# Minibinder substitutions against CodY

The target is the global transcriptional regulator CodY from Bacillota.

Target sequence: MVLGEYAATVIGMEILREKHSEVEKEARDKAAITMAINSLSYSEKEAIEHIFEELGGTEGLLIASKVADRVGITRSVIVNALRKLESAGVIESRSLGMKGTFIKVKKEKFLDELEKSK

Starting binder sequence: SPISQSEIISLMWEYLDMLEQLEAEEAADGDADGDGDGEIEELKDLFAEVVTLAQQNKPNYVEAFEEFRERLRAALEAREAAQ

A model of the two together, with the target as the first chain:
């Protein structure tokens, strides 16, 4: 038995196992994202779109009252939308009280799926 | 090389944990009239400023970040020395 051929075969099988695991994770993430977006009302989805346009990326500081005033929606719509996304594991949030809310997207495909749902 | 805005924002997530721990330890000391209230609020103000400046790519975001780090470290060291 040629040890080099055996090692290459084992490495090839491990690479395929890793790719299969990544495909399963992507499917779970897409399902969670789709369910979360579908749970949003029209106003909540509009609010989320504006929030991430203001952030300009996947993480940053949000001042919910400023967004609500600018878009003409209530703070409660924003809070409920963020709560739904956080409950689905799509985002993480941390309050700084009156200074705002620090937001981080946890599922990297979220913004892509949000754009596709428009 | 200069730290990027995205690296700063990511580090601020970690520093938030430290800031919250500092706030909790100060509350547990039980002196409602203590001077620590003012410093924690100033640290929160600077935290928000750093993240905002980095989000907007303002030229002074690195300076604000270094000021926040230095002040947070000093506050944590002062707390440990008092224990």

Every structure and binding outcome here comes from computation, not from experiment.

## Mutant 1: Leu16→Asn/Glu41→Asp

The starting design is the first parent, the best design so far against which a mutant is compared. It has no reliable placement on CodY, so neither binder Leu16 in helix 1 nor Glu41 in helix 2 has known partners. With Leu16→Asn/Glu41→Asp, computed binding goes down. The mutant's placement is also uncertain, leaving no contacts to explain the drop.

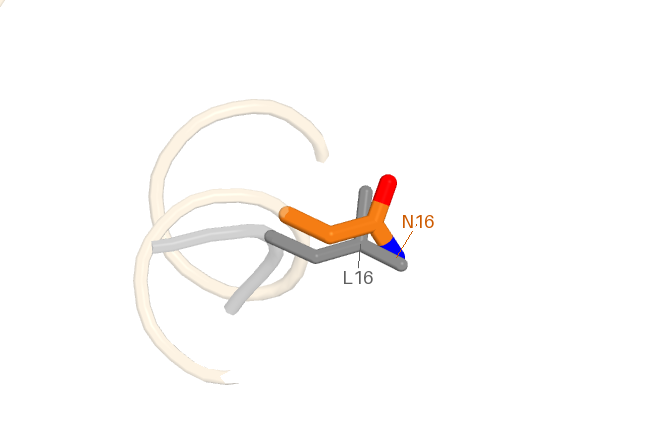
Leu16→Asn with the parent laid onto the mutant's pose, old side chain gray and new orange; no target residue, otherwise blue, is near enough to draw. Throughout, dashed lines are the polar contacts of just the one model drawn; the text counts only contacts that most of the models share.

## Mutant 2: Glu41→Asp/Ala48→Arg

This pair shortens an acid and replaces a methyl group with a long, positive side chain, at binder helix 2 positions with no assigned contacts. Computed binding goes down. No dependable pose emerges, and the two effects cannot be separated.

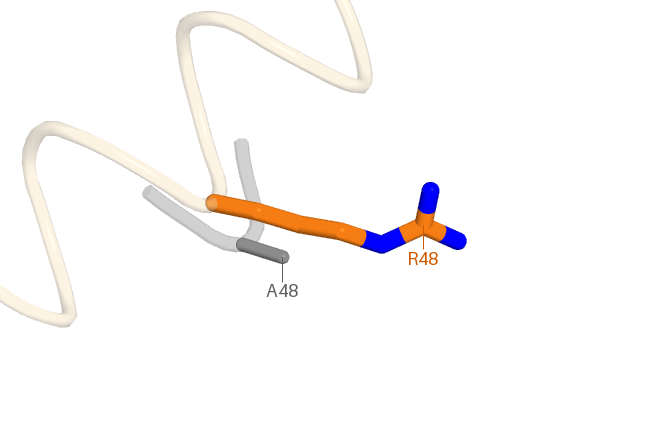
Ala48→Arg with the parent overlaid on the mutant's pose and no target residue within drawing range.

## Mutant 3: Trp13→Val

Binder Trp13, in helix 1 and without established partners, becomes a small, branched valine. Computed binding falls, and the pose stays unresolved. Valine offers much less surface and favors helices less, either of which might matter. The starting design remains the parent.

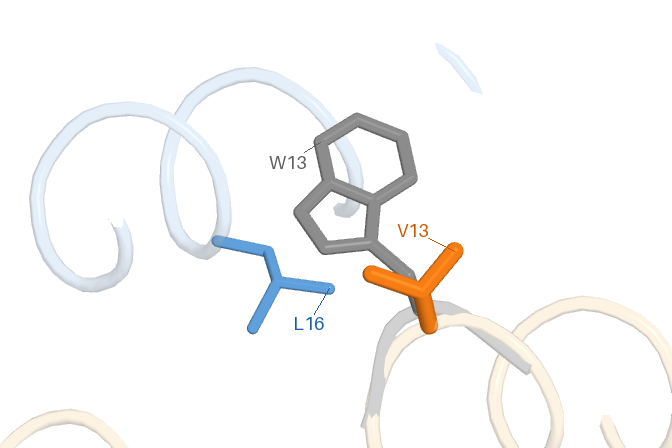
Trp13→Val with the parent overlaid on the mutant's pose, showing target Leu16.

## Mutant 4: Ile9→Leu

Ile9→Leu moves the branch point of a binder helix 1 side chain whose contacts are unknown. Computed binding is about the same, again without a trustworthy pose. The similar size and hydrophobicity of the two residues may be why. Ile9 stays.

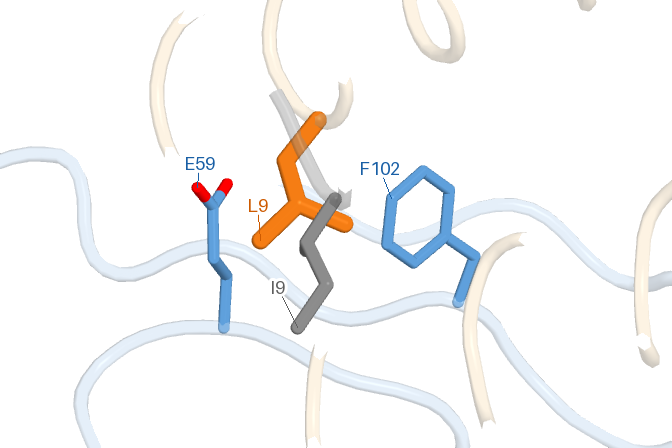
Ile9→Leu with target Glu59 and Phe102.

## Mutant 5: Glu41→Tyr

An aromatic ring replaces the acid at binder position 41, which has no assigned partner. Computed binding holds roughly steady. The complex remains uncertain, and the parent's weak prediction does not seem to hinge on this charge. Glu41 is retained.

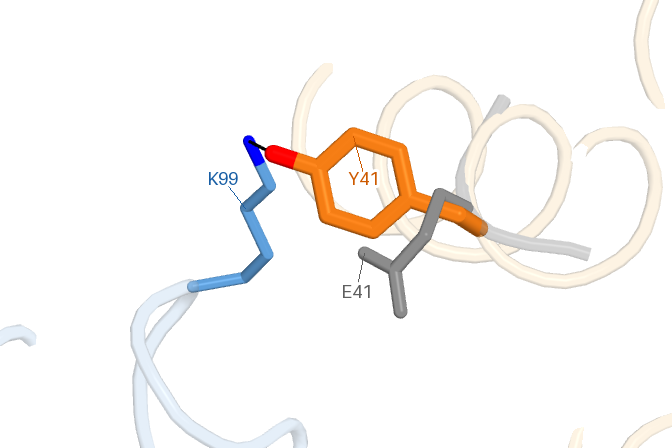
Glu41→Tyr with target Lys99.

## Mutant 6: Leu16→Gly/Glu20→Lys

Binder Leu16 loses its side chain and Glu20, a turn along helix 1, reverses its charge. Neither has known contacts in the parent. The pair sends computed binding down, with no settled pose. Glycine tends to destabilize helices, but the charge reversal could equally be responsible.

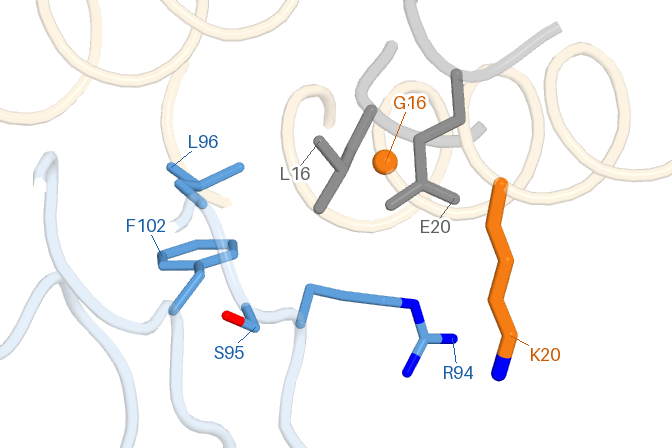
Leu16→Gly/Glu20→Lys with target Arg94, Ser95, Leu96 and Phe102.

## Mutant 7: Trp13→Tyr/Leu16→Phe

These substitutions put a smaller ring at binder position 13 and a new ring at 16, neighbors on helix 1 whose partners are undefined. Computed binding goes down. The placement is too doubtful to show why, but an aromatic pair here is not enough to improve the prediction.

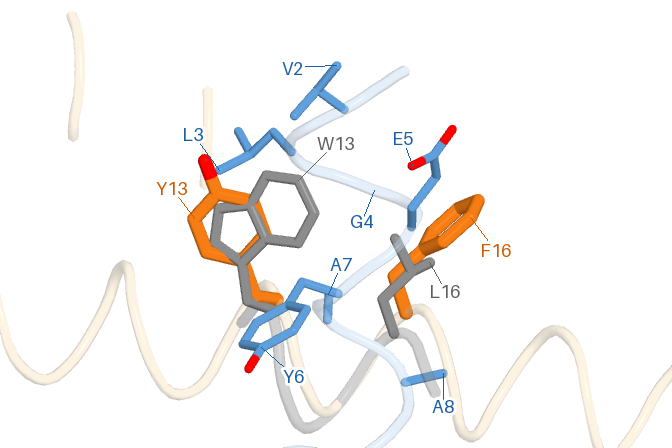
Trp13→Tyr/Leu16→Phe with the parent overlaid on the mutant's pose, showing target residues Val2 through Ala8.

## Mutant 8: Ile9→His/Gln55→Phe

Binder Ile9 in helix 1 becomes more polar, while Gln55 in helix 2 becomes hydrophobic. No contacts can be assigned to either beforehand. Computed binding declines. Without a reliable pose, the cause stays open, and neither substitution is kept.

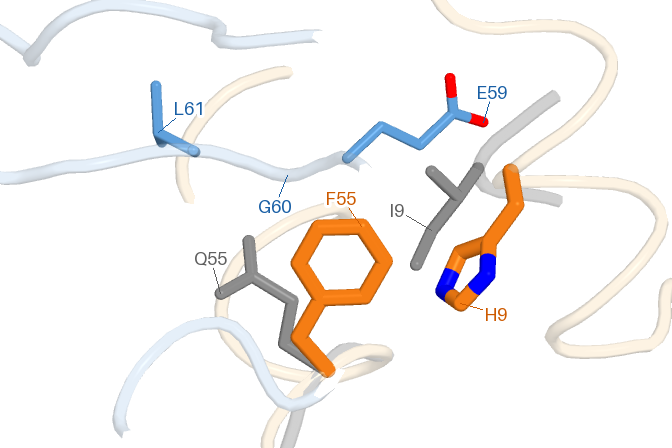
Ile9→His/Gln55→Phe with the parent overlaid on the mutant's pose, showing target Glu59, Gly60 and Leu61.

## Mutant 9: Gln55→Lys

Binder Gln55, still without known partners, trades its neutral amide for a positive amine. Down goes computed binding, and the pose remains uncertain. An amide can both donate and accept hydrogen bonds, which lysine cannot, though no contacts confirm that as the reason.

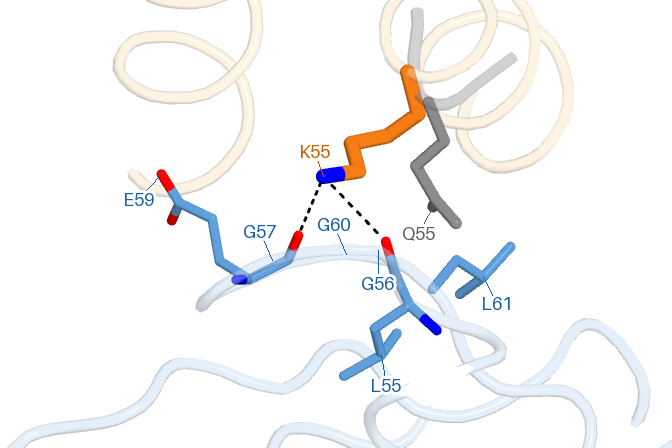
Gln55→Lys with target Leu55, Gly56, Gly57, Glu59, Gly60 and Leu61.

## Mutant 10: Trp13→Lys/Phe47→Lys

Lysines replace an aromatic residue on each binder helix, neither with established contacts. Computed binding goes down, and no credible placement appears. Losing so much hydrophobic surface could harm either an interface or the binder's own packing.

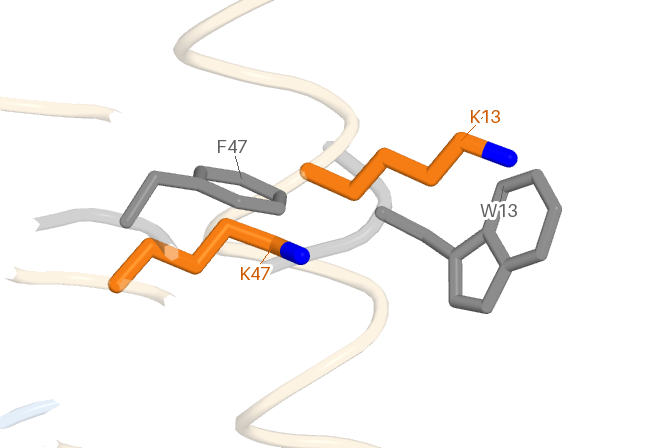
Trp13→Lys/Phe47→Lys with the parent overlaid on the mutant's pose and no target residue close enough to draw.

## Mutant 11: Met12→Tyr/Leu16→Ala

Binder position 12 gains a ring while position 16, one turn away, shrinks. The old residues have no assigned partners. Computed binding barely moves, and the pose is still unreliable. Tyrosine might make up for the lost bulk, or both changes might matter little. The parent is unchanged.

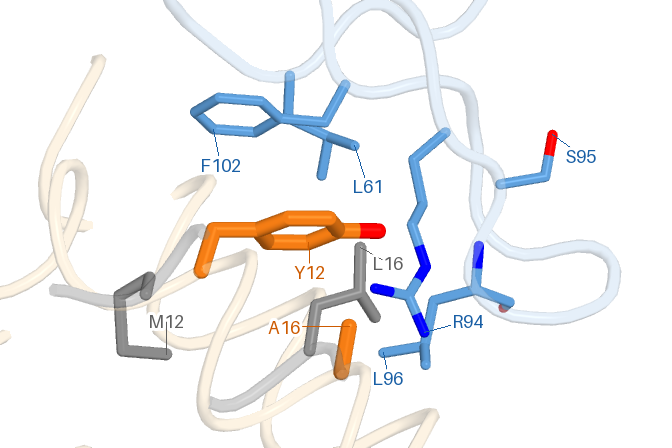
Met12→Tyr/Leu16→Ala with target Leu61, Arg94, Ser95, Leu96 and Phe102.

## Mutant 12: Leu16→Asp

Binder Leu16, its partners still undetermined, becomes a short acid. This lowers computed binding. There are no dependable contacts to read, but aspartate is poor in helices and costly to bury, so either property could contribute.

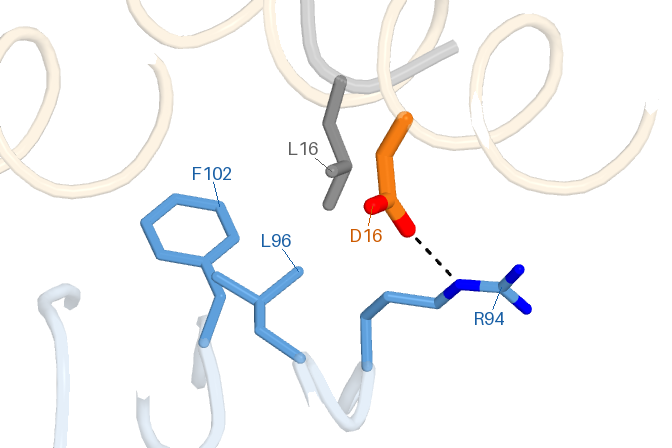
Leu16→Asp with target Arg94, Leu96 and Phe102.

## Mutant 13: Lys44→Tyr/Thr52→Ile

Binder Lys44 and Thr52 lie two turns apart on helix 2, with no known contacts, and both become more hydrophobic. Computed binding goes up, and this mutant becomes the parent.

The binder now has a well-defined pose. Its Tyr44 rests against target Leu96 and Lys99, and its Ile52 against target Leu61, all on strands. A ring can cover both a leucine and the hydrocarbon stem of a lysine, while isoleucine offers target Leu61 a fully nonpolar partner. This added packing probably helps settle the helix, although neither substitution is tested alone.

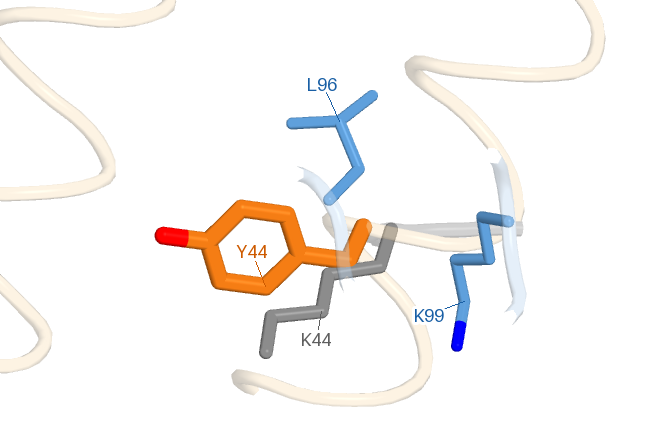
Lys44→Tyr with target Leu96 and Lys99.

## Mutant 14: Leu16→Gln/Asp17→Glu

In the new parent, binder Leu16 lies against target Arg94 and Leu96, and binder Asp17 forms a salt bridge with that arginine. With Leu16→Gln/Asp17→Glu, computed binding goes down.

Binder Gln16 keeps the packing partners and adds a hydrogen bond to target Arg94, but Glu17 only grazes the arginine, and binder Glu20 loses its salt bridge to it too. Binder Trp13 gains a backbone hydrogen bond with target Arg94 while losing a hydrogen bond to target Glu59, and binder Tyr44 no longer packs against target Lys99. The new hydrogen bonds apparently fail to repay these losses. Neither substitution is carried forward.

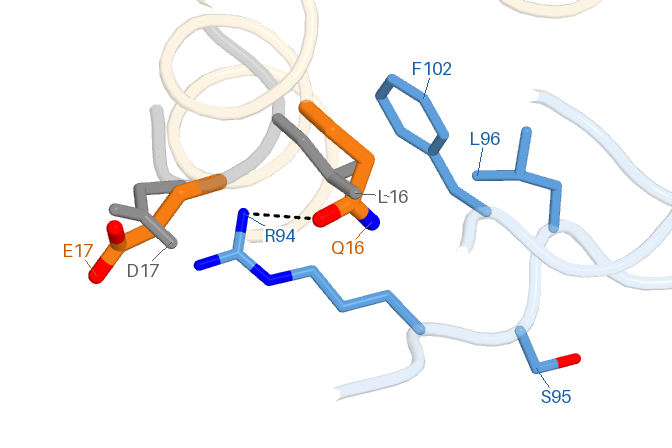
Leu16→Gln/Asp17→Glu with target Arg94, Ser95, Leu96 and Phe102.

## Mutant 15: Glu41→Asp

Binder Glu41, which only brushes target Lys99 in this parent, is shortened by one carbon. Computed binding is essentially unchanged. Asp41 does form a salt bridge with the target lysine, but such a pair may gain little when it competes with water. The parent keeps Glu41.

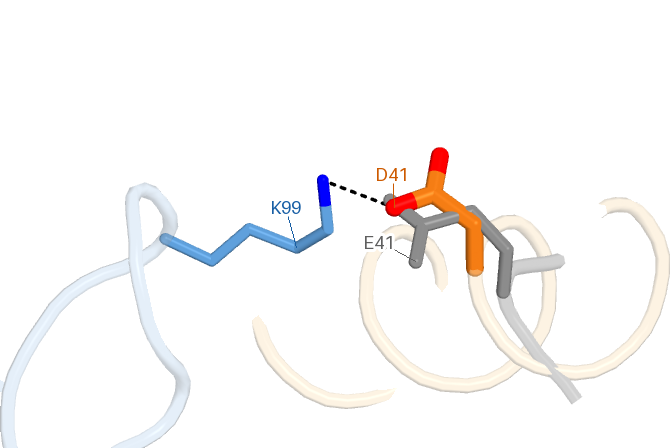
Glu41→Asp with target Lys99.

## Mutant 16: Tyr44→Arg/Val51→Ile

Binder Tyr44 covers target Leu96 and Lys99, while binder Val51 sits against target Gly60, Leu61 and Phe102. Tyr44→Arg/Val51→Ile brings computed binding down, and the parent stands.

Ile51 keeps the valine's partners, whereas Arg44 makes only glancing contact with target Ser95 and Leu96. Lost ring packing and a positive charge near target Lys99 are plausible causes, consistent with the earlier gain when binder Lys44 was replaced. Crowding by the larger Ile51 cannot be excluded.

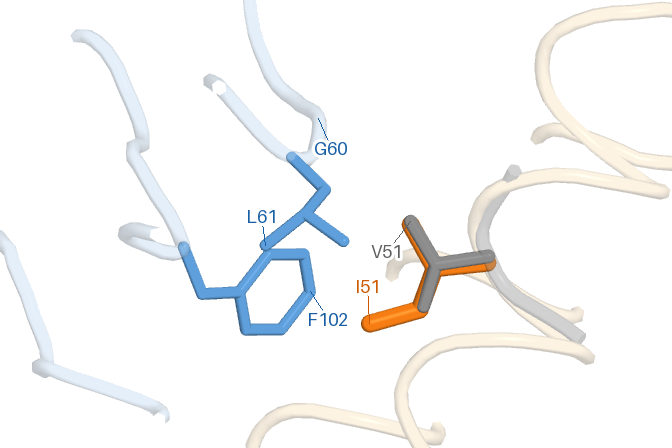
Val51→Ile with target Gly60, Leu61 and Phe102.

## Mutant 17: Ala48→Val/Val51→Ser

Binder Ala48 touches target Lys99, and binder Val51 contacts target Gly60, Leu61 and Phe102. The substitutions enlarge the first and make the second smaller and polar. Computed binding goes up, and both pass into the new parent.

Val48 reaches target Leu61 as well as Lys99, while Ser51 retains only target Leu61. Binder Trp13 loses its hydrogen bond to target Glu59, and binder Asp45 its packing against target Lys99. Shifting bulk from position 51 to 48 may seat helix 2 better, but the contacts do not fully explain the gain, and neither substitution can take sole credit.

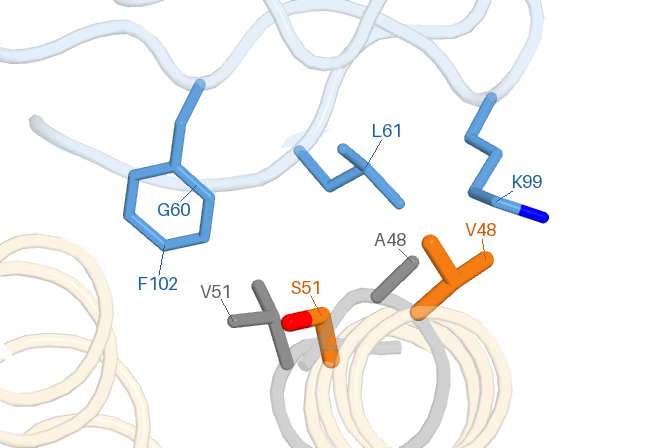
Ala48→Val/Val51→Ser with target Gly60, Leu61, Lys99 and Phe102.

## Mutant 18: Ser6→Arg

Binder Ser6, near the start of helix 1, has no consistent contact with the target. When it becomes arginine, computed binding goes up by a large margin, making this mutant the parent.

Arg6 hydrogen-bonds to the backbone of target Leu55, Gly56 and Glu59, where a helix ends and turns through a loop into a strand. Such turns often expose carbonyl oxygens. Arginine has the reach that serine lacks, and its guanidinium group can donate to several oxygens at once, which likely anchors this end of the binder. Here the gain belongs to a single substitution.

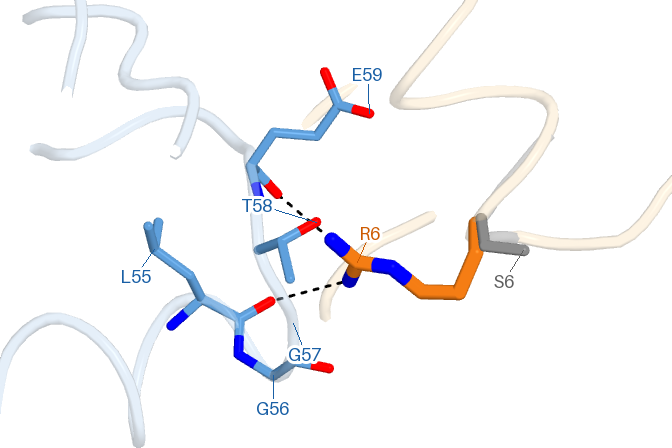
Ser6→Arg with target Leu55, Gly56, Gly57, Thr58 and Glu59.

## Mutant 19: Arg6→Tyr/Val48→Ile

Binder Arg6 bonds to the backbone of target Leu55, Gly56 and Glu59, and binder Val48 packs against target Leu61 and Lys99. With Arg6→Tyr/Val48→Ile, computed binding goes down steeply, so neither is kept.

Tyr6 finds no lasting partner, Ile48 keeps the valine's contacts, and binder Trp13 adds packing against target Ser93. Losing the arginine's hydrogen bonds is the likeliest cause, given the large gain when it was introduced alone, though Ile48 may also contribute.

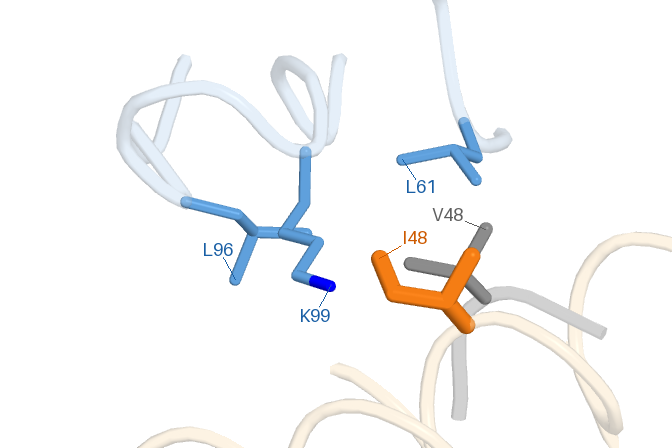
Val48→Ile with target Leu61, Leu96 and Lys99.

## The resulting design

The best design overall is mutant 18, carrying Ser6→Arg/Lys44→Tyr/Ala48→Val/Val51→Ser/Thr52→Ile. Its computed binding is far above that of the start, and its interface is predicted with confidence.

Final binder sequence: SPISQREIISLMWEYLDMLEQLEAEEAADGDADGDGDGEIEELYDLFVEVSILAQQNKPNYVEAFEEFRERLRAALEAREAAQ

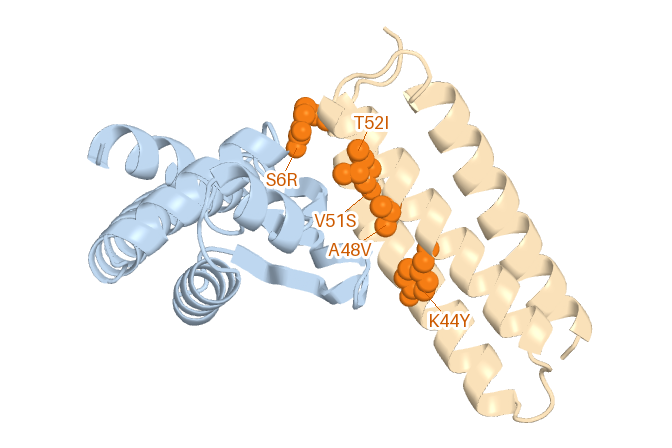
The whole final complex, with the target pale blue, the binder pale orange and side chains that differ from the start as orange spheres.

## What the predictions favor against CodY

The predictions favor two helices that lay nonpolar side chains across the target's strands, with polar contacts around them. The clearest preference is arginine at binder position 6, donating hydrogen bonds to the backbone of target Leu55, Gly56 and Glu59. Neither serine nor tyrosine makes a steady contact there.

Along binder helix 1, the favored design uses large hydrophobic residues. Ile9 and Met12 meet target Phe102, Leu16 meets target Arg94 and Leu96, and Trp13 spreads over target Glu92, Arg94, Phe102, Ile103 and Lys104. Binder Ser10 hydrogen-bonds to target Glu59, and the acids at binder positions 17 and 20 pair with target Arg94.

On binder helix 2, the predictions favor an aromatic ring at 44 over target Leu96 and Lys99, with branched hydrophobic residues at 48 and 52 and a small serine at 51 against target Leu61. These preferences come from paired substitutions. Binder Phe47 covers target Leu96 and Phe102, and binder Gln55 hydrogen-bonds to the backbone of target Leu61. Binder Glu41 and Asp45 form salt bridges with target Lys99 in the final model, though position 41 appears tolerant.

The predictions argue against giving up binder Arg6, placing a positive charge at 44, or disturbing the acids around target Arg94. They also disfavor replacing binder Trp13 or Gln55, or making position 16 polar, although most of that evidence comes from uncertain poses. An added salt bridge or hydrogen bond does not by itself raise computed binding, so each is best judged alongside the contacts it displaces.